Client: One glutamate on a target helix has several heavy-chain residues gathered around it. What are we looking at?

Consultant: An HTH cro/C1-type domain-containing protein from Chloroflexia, paired with an antibody Fv. Every structure and outcome here is computed, with nothing measured.

Client: The target sequence is MTYLRIKELAEEQGLNITTFARKAELSYTTAHNLWHDRTDQLNRRTLDRAATALGVTVSDLFGGKPGVPQESDQGSDEGYTKRSGV

The starting antibody is VH: QVQLQESGPGLVAPSQSLSITCTVSGFSLTDNTVNWVRQPPGKGLEWLGMITSSGTTHYNSALKSRLSISKDNSKSQVFLKMNSLHTDDTARYYCARNDDDGIFYWGQGTTLTVSS VL: DIVLTQSPASLSASVGETVTITCRASGNIEGLLAWYQQKQGKSPQLLVYSASNLLDGVPSRFSGSGSGTQYSLKINSLQPEDFGSYYCQHNFKAPYTFGGGTKLEIK

Predicted structure:
């Protein structure tokens, strides 16, 4: 099962979603979805930005075992905004 | 409802160690960071450290050598330990959850007095 | 560690006056600054987050502003219940340090 390690890696550096988003030059909504592992659709540029912001390779952003089926897709949280700030 | 409740010994002698427990409800420690903050009588707020959802700790640089933060996710408890207490460590101690934007939700705090 | 320098350390003002409290960061915190109010004997309570976002339920006479290293909290038309202490805090990068505080006393 493949999963994103973005929350773990960012928290090790003392980042929150907002500071991760800014460092990666991502929208808050994109960063929030990465942080909570809530999207199955990831473009290469988004992954490159996240990896660069965290000082790792793109492969380091992922965890999981080969051949393990992933949970079914969840719809992306399109239009999600941070609480009261947006 | 999000709640944090601190509990500690109240009074401790100098040179001894402190152990304060933060019991939380209304949120999971596997998804949330908890911070420790203290306030000496009549003085300002001082951030002590935090433990992240994954268990990573960060500490106030000035106090790092004396602090240890740990947690038990299944018991919904976060622990603050501080060694080599001085009378200057007399303060109200708070635990606080930060949300996605890094904003603190505070417990009521517990008072520690360090006195012989 | 980022140091927050808060000024003034204390301030006396009359009901109806407008006051401004400032918070200067030793490094760029990119607007990630919160303001807390603390009444005597109580836990701190959030007023403003991310420099300028007023928490729901906080009176509109409070406003925050700033960017980079310079931030301020403005209180228009002071009310008796505004008496207390005010603290800035950044959430840019751990350690999440606090300013030294401002005691606001009503004449």
């Amino acid at each position: 099962m493949t999963y994103l390690r973005i929350k773990e890696l960012a928290e090790e550096q003392g980042l929150n979603i907002t500071t991760f988003a800014r460092k990666a030059e991502l929208s808050y909504t994109t960063a929030h979805n990465l942080w909570h592992d809530r999207t199955d659709q990831l473009n290469r540029r988004t992954l490159d930005r996240a990896a660069t912001a965290l000082g790792v390779t793109v492969s380091d952003l992922f965890g999981g075992k080969p051949g393990v089926p992933q949970e079914s897709d969840q719809g992306s949280d399109e239009g999600y905004t941070k609480r009261s700030g947006v | 409802q999000v709640q944090l409740q601190e509990s500690g010994p109240g009074l401790v002698a100098p040179s001894q160690s402190l152990s304060i427990t933060c019991t939380v409800s209304g949120f999971s420690l596997t998804d949330n960071t908890v911070n420790w903050v203290r306030q000496p009588p009549g003085k300002g707020l001082e951030w002590l450290g935090m433990i992240t959802s994954s268990g990573t700790t960060h500490y106030n640089s000035a106090l790092k050598s004396r602090l240890s933060i740990s947690k038990d996710n299944s018991k919904s408890q976060v622990f603050l330990k501080m060694n080599s207490l001085h009378t200057d460590d007399t303060a109200r101690y708070y635990c606080a959850r930060n949300d996605d934007d890094g904003i603190f939700y505070w417990g009521q705090g517990t008072t520690l007095t360090v006195s012989s | 560690d980022i140091v927050l320098t808060q000024s003034p350390a204390s301030l006396s003002a009359s009901v109806g006056e407008t006051v401004t409290i400032t918070c200067r960061a030793s490094g760029n915190i990119e607007g990630l600054l919160a303001w807390y109010q603390q009444k005597q004997g109580k836990s701190p309570q959030l007023l403003v987050y991310s420099a300028s976002n007023l928490l729901d339920g906080v009176p509109s006479r409070f406003s925050g502003s700033g960017s980079g290293t310079q931030y301020s909290l403005k209180i228009n038309s002071l009310q008796p219940e505004d008496f207390g202490s005010y603290y800035c805090q950044h959430n840019f990068k751990a350690p999440y340090t606090f300013g030294g505080g401002t005691k606001l006393e009503i004449k």

Consultant: Numbering runs sequentially along each chain. That glutamate is target E11, beside heavy CDR-H2. Heavy and light mark antibody residues, and the baseline is the best design so far.

Client: What about heavy S53->R, replacing a CDR-H2 serine that hydrogen-bonds to target E11?

Consultant: It is predicted to weaken binding. The mutant finds no reliable pose, so the cause is uncertain. Arginine could pair with glutamate, but may be too long here.

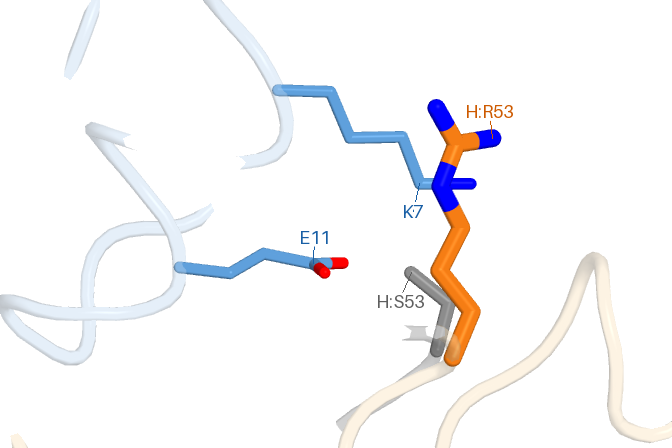
Heavy S53->R laid onto the earlier pose near target K7 and E11, with the old side chain gray, the new one orange and target residues blue. These views use one predicted model apiece and draw its polar contacts as dashes; some don't hold up in repeat predictions, and the text doesn't count them.

Client: Light K93, in CDR-L3, only grazes target Q13 and G14. What does light K93->I do?

Consultant: Predicted affinity rises, and this becomes the baseline. Isoleucine packs against target G14. Glycine leaves its backbone exposed, which probably suits a compact nonpolar neighbour better than a flexible, charged one.

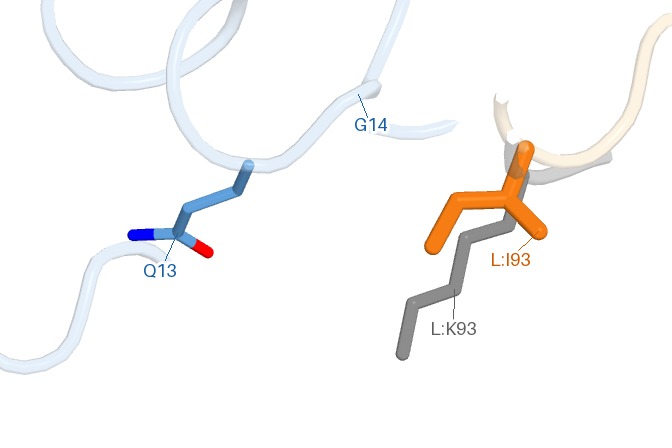
Light K93->I beside target Q13 and G14.

Client: Heavy S53 now hydrogen-bonds to target K7 and E11. How does heavy S53->N fare?

Consultant: The predicted effect is strongly negative. Asparagine hardly reaches either partner, and heavy H58 loses its bond to the target E11 backbone. Heavy D100 gains bonds to target I17 and W35, but the larger side chain seems to unseat CDR-H2.

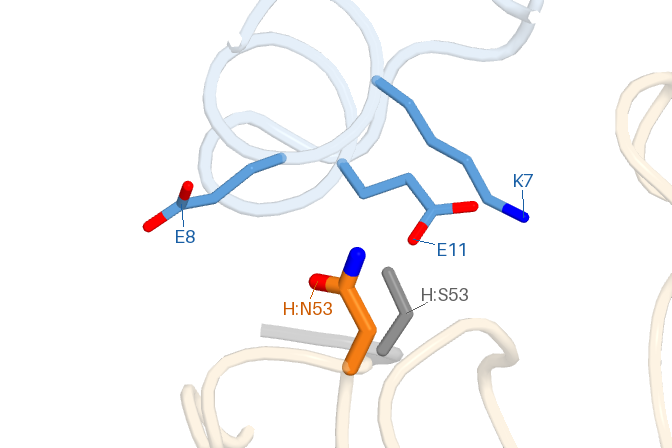
Heavy S53->N near target K7, E8 and E11, with the old binder laid onto the new pose.

Client: In CDR-L1, light L32 rests on target T18. And light L32->Y?

Consultant: That mutant is expected to be a weaker binder. Tyrosine still meets target T18, but the bond from the light E30 backbone to target R22 disappears. The ring may nudge the loop away.

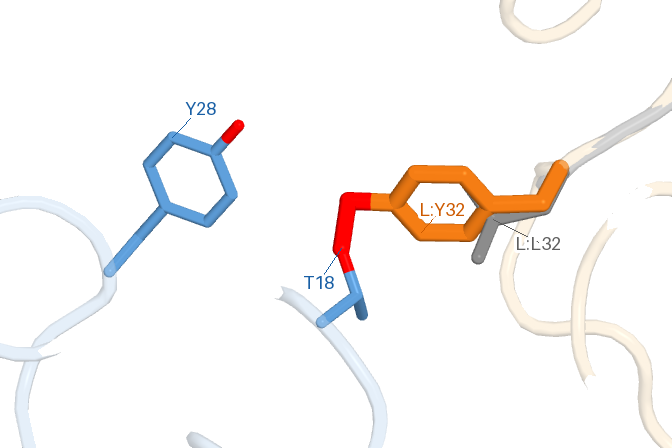
Light L32->Y near target T18 and Y28, with the old binder laid onto the new pose.

Client: Suppose light L32->G removes the side chain lying on target T18.

Consultant: Predicted affinity stays about level, so leucine remains. Glycine just brushes target T19 and R22. Heavy D100 gains a salt bridge to target K7 among other bonds, while CDR-H2 sheds contacts with target E8 and E11. These shifts may cancel.

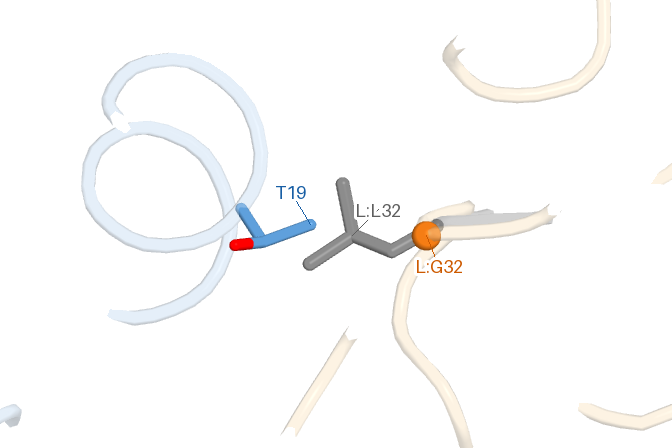
Light L32->G near target T19, with the old binder laid onto the new pose.

Client: Light I93 sits against target G14. What happens with light I93->S?

Consultant: Predicted affinity falls. Serine scarcely touches target G14, and a new salt bridge from heavy D100 to target K7 does not compensate. With the lysine result, this suggests that nonpolar packing matters here.

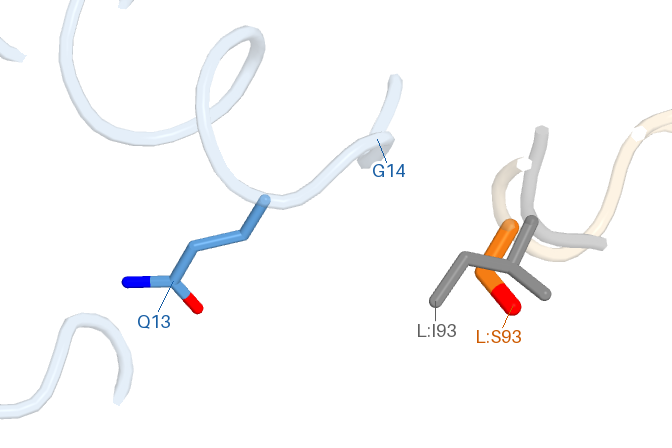
Light I93->S beside target Q13 and G14.

Client: And heavy T56->S, where the CDR-H2 threonine lies against target E12?

Consultant: The change is predicted to strengthen binding and joins the baseline. Serine also packs on target E12, so the contacts do not explain the gain. Losing a methyl group might let the loop settle more comfortably.

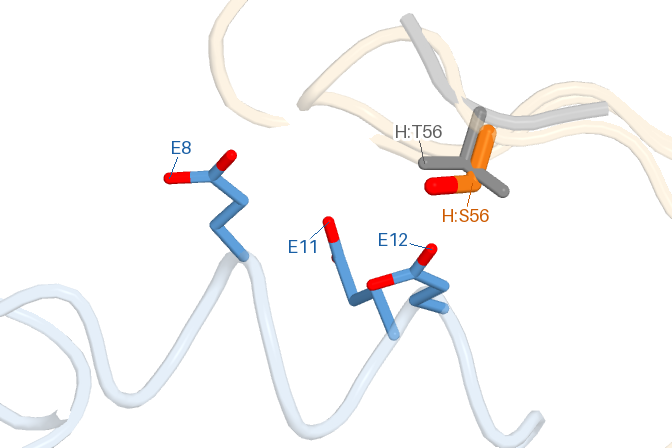
Heavy T56->S near target E8, E11 and E12.

Client: Heavy S53->I takes away the hydroxyl bonded to target K7 and E11. What follows?

Consultant: Predicted affinity drops sharply, and no dependable pose emerges. A branched, nonpolar side chain plausibly crowds these charged residues while offering them no polar partner.

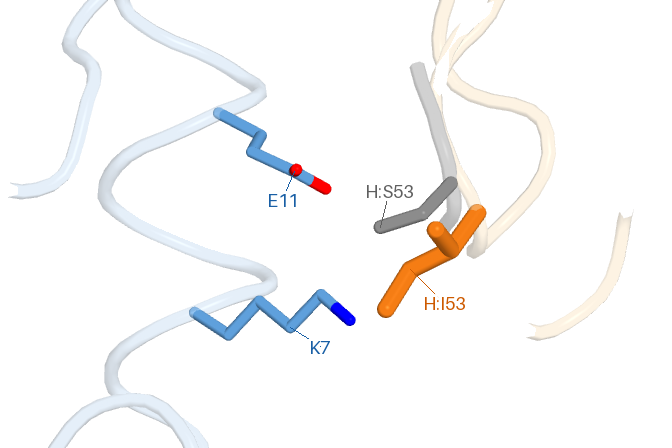
Heavy S53->I laid onto the earlier pose near target K7 and E11.

Client: In CDR-H3, heavy D101 is only skimming target Y28. How about heavy D101->N?

Consultant: The predicted effect is neutral, and aspartate stays. Asparagine holds no lasting target contact, so the charge appears to contribute little in this baseline.

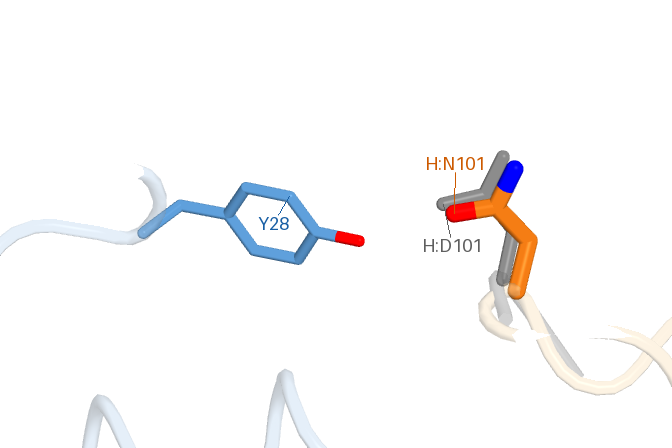
Heavy D101->N near target Y28.

Client: Light L32 currently touches target T18 and R22. What does light L32->I give?

Consultant: Predicted binding is much the same, and the baseline stands. Isoleucine meets target T19 and R22, the light F92 backbone bonds to target T19, and light I93 reaches target L15. A similar-sized side chain seems to rearrange contacts without net benefit.

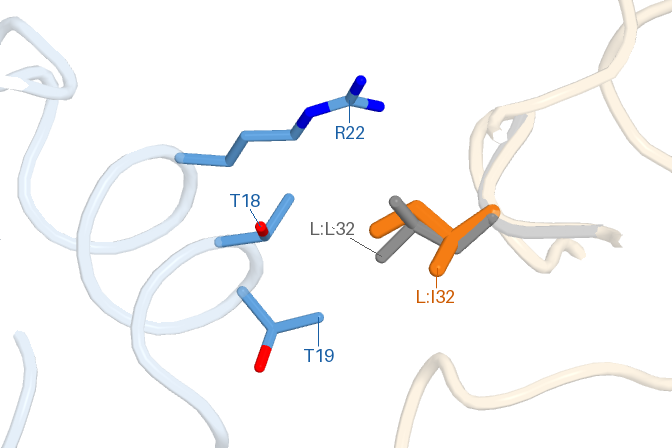
Light L32->I near target T18, T19 and R22, with the old binder laid onto the new pose.

Client: What about heavy S53->G, deleting the side chain that bonds to target K7 and E11?

Consultant: Predicted affinity hardly moves, so serine is retained. Glycine makes only faint contact with target E11. Since the serine's bonds are dispensable, small size is probably what this position needs most.

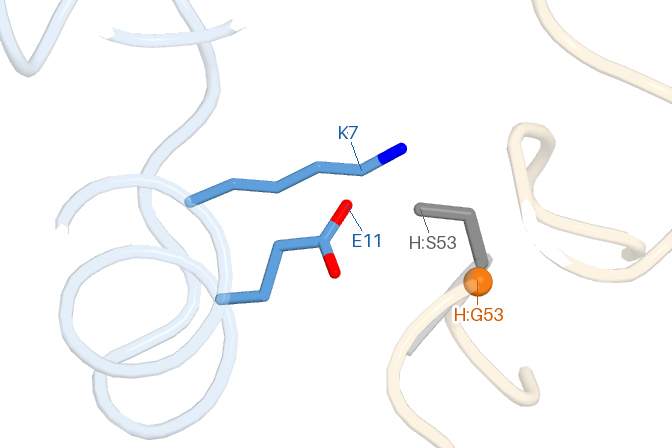
Heavy S53->G near target K7 and E11.

Client: And light L32->K, replacing the leucine against target T18 and R22?

Consultant: It is predicted to weaken binding. Lysine keeps the target T18 contact but loses R22, perhaps through repulsion between positive charges. Like tyrosine, it also extends farther than leucine, which may be unwelcome.

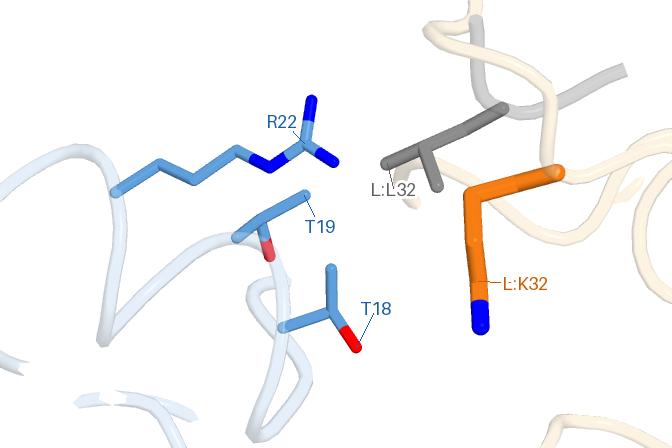
Light L32->K near target T18, T19 and R22.

Client: Heavy G102, in CDR-H3, has no stable target contact. What comes of heavy G102->L?

Consultant: The mutant is expected to bind about equally well and is not kept. Leucine also stays off the target. Neighbouring heavy D101 now packs on target N16 and bonds to the I17 and T18 backbone, but light F92 loses target T19 and light A94 loses its backbone bond to target G14. It looks like an even trade.

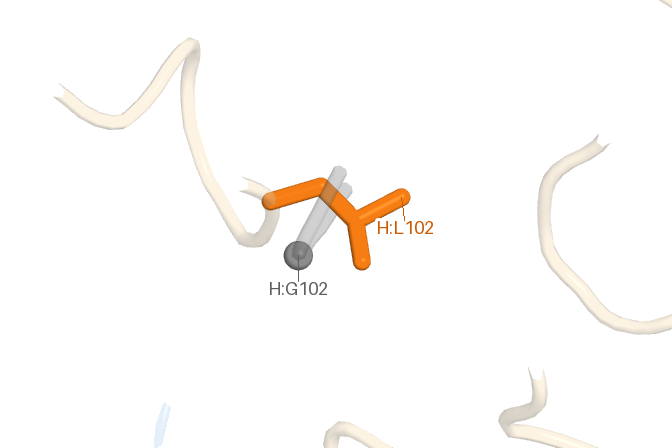
Heavy G102->L, with no target residue close enough to draw.

Client: Take heavy G102->Y with light N91->Y. The glycine is off the target, while the CDR-L3 asparagine bonds through its backbone to target N16.

Consultant: The predicted effect is strongly positive, and both enter the baseline. Heavy Y102 has no steady hold on the target, and light Y91 keeps the backbone bond. Heavy D101 engages target N16, I17 and T18, while light L32 leaves target R22.

Those heavy D101 contacts also appear with heavy G102->L, so alone they cannot explain the gain. The rings may brace the loops, but neither change can be credited separately.

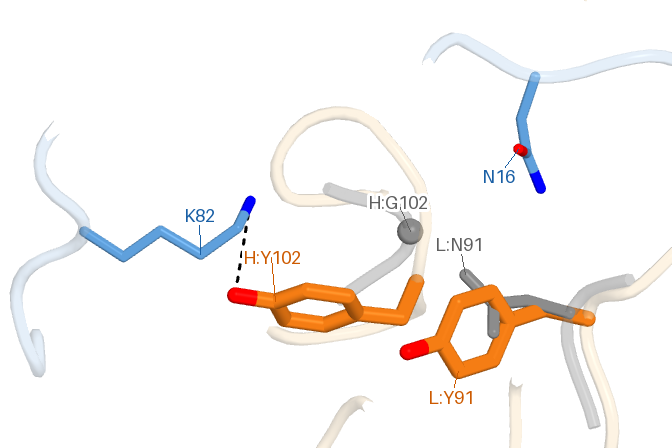
Light N91->Y and heavy G102->Y, with target N16 and K82 drawn and the old binder laid onto the new pose.

Client: Light Y91 meets target N16 through its backbone. What does light Y91->T do?

Consultant: It is expected to be a far weaker binder. The backbone bond survives, and the heavy D31 backbone gains one to target K7. However, heavy T52 and S54 lose bonds to target E11, and heavy S53 loses its bond to target K7. The ring may help position the two chains together.

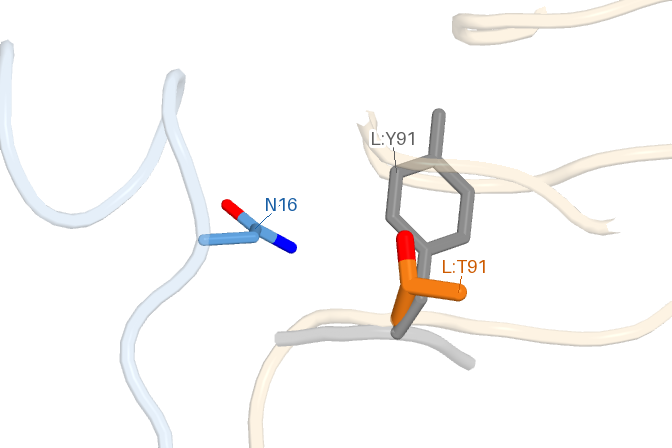
Light Y91->T beside target N16.

Client: In this baseline, heavy S53 still bonds to target K7 and E11. How does heavy S53->N fare here?

Consultant: Predicted affinity falls steeply. Asparagine leans on target K7 without making either hydrogen bond, again suggesting too little room.

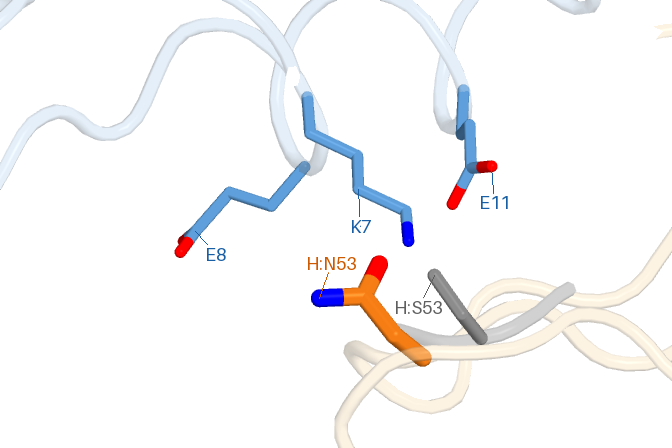
Heavy S53->N near target K7, E8 and E11.

Client: Light P95, in CDR-L3, makes no persistent target contact. And light P95->I?

Consultant: Predicted binding is essentially unchanged, so proline stays. Isoleucine does not engage the target either, which probably explains the tolerance.

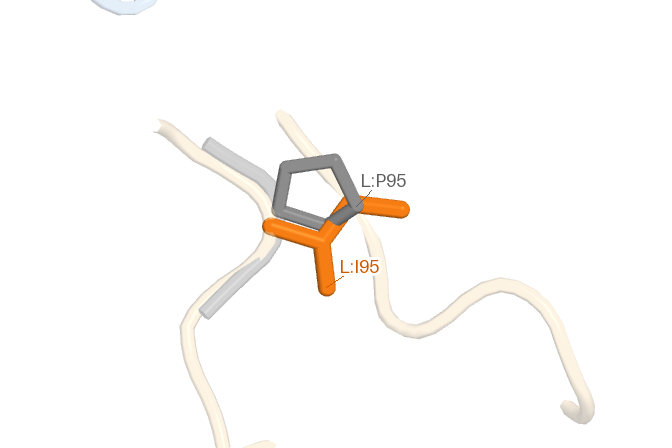
Light P95->I, with no target residue close enough to draw.

Client: Which design comes out best overall?

Consultant: The one carrying heavy T56->S and G102->Y with light N91->Y and K93->I. Its modelled interface is confident, and it is expected to be a far stronger binder than the start.

Its sequence is VH: QVQLQESGPGLVAPSQSLSITCTVSGFSLTDNTVNWVRQPPGKGLEWLGMITSSGSTHYNSALKSRLSISKDNSKSQVFLKMNSLHTDDTARYYCARNDDDYIFYWGQGTTLTVSS VL: DIVLTQSPASLSASVGETVTITCRASGNIEGLLAWYQQKQGKSPQLLVYSASNLLDGVPSRFSGSGSGTQYSLKINSLQPEDFGSYYCQHYFIAPYTFGGGTKLEIK

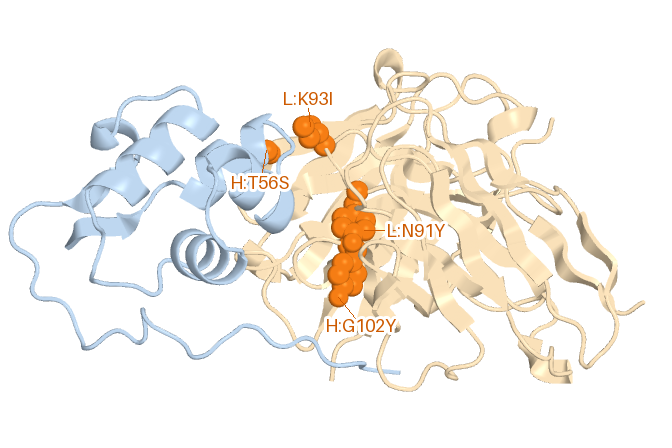
The whole final complex, with the target pale blue, the binder pale orange and side chains that differ from the start as orange spheres.

Client: So what does this target want from a binder?

Consultant: The predictions favor small polar residues in CDR-H2. Heavy T52, S53 and S54 hydrogen-bond to target E11, and heavy H58 holds its backbone. Heavy 53 does best as serine or glycine, and heavy 56 prefers serine to threonine.

Along the target's G14 to N16 loop, they favor nonpolar packing from light I93, alongside backbone bonds from light Y91 and A94. Tyrosines at light 91 and heavy 102 are favored together, probably as structural support.

On the adjoining helices, heavy D100 packs on target I17 and bonds to H32, heavy D101 bonds to target T18, light L32 and F92 cover target T18 and T19, and light E30 forms a salt bridge with target R22.

The predictions argue against arginine, asparagine or isoleucine at heavy 53, tyrosine or lysine at light 32, lysine or serine at light 93, and threonine in place of light Y91.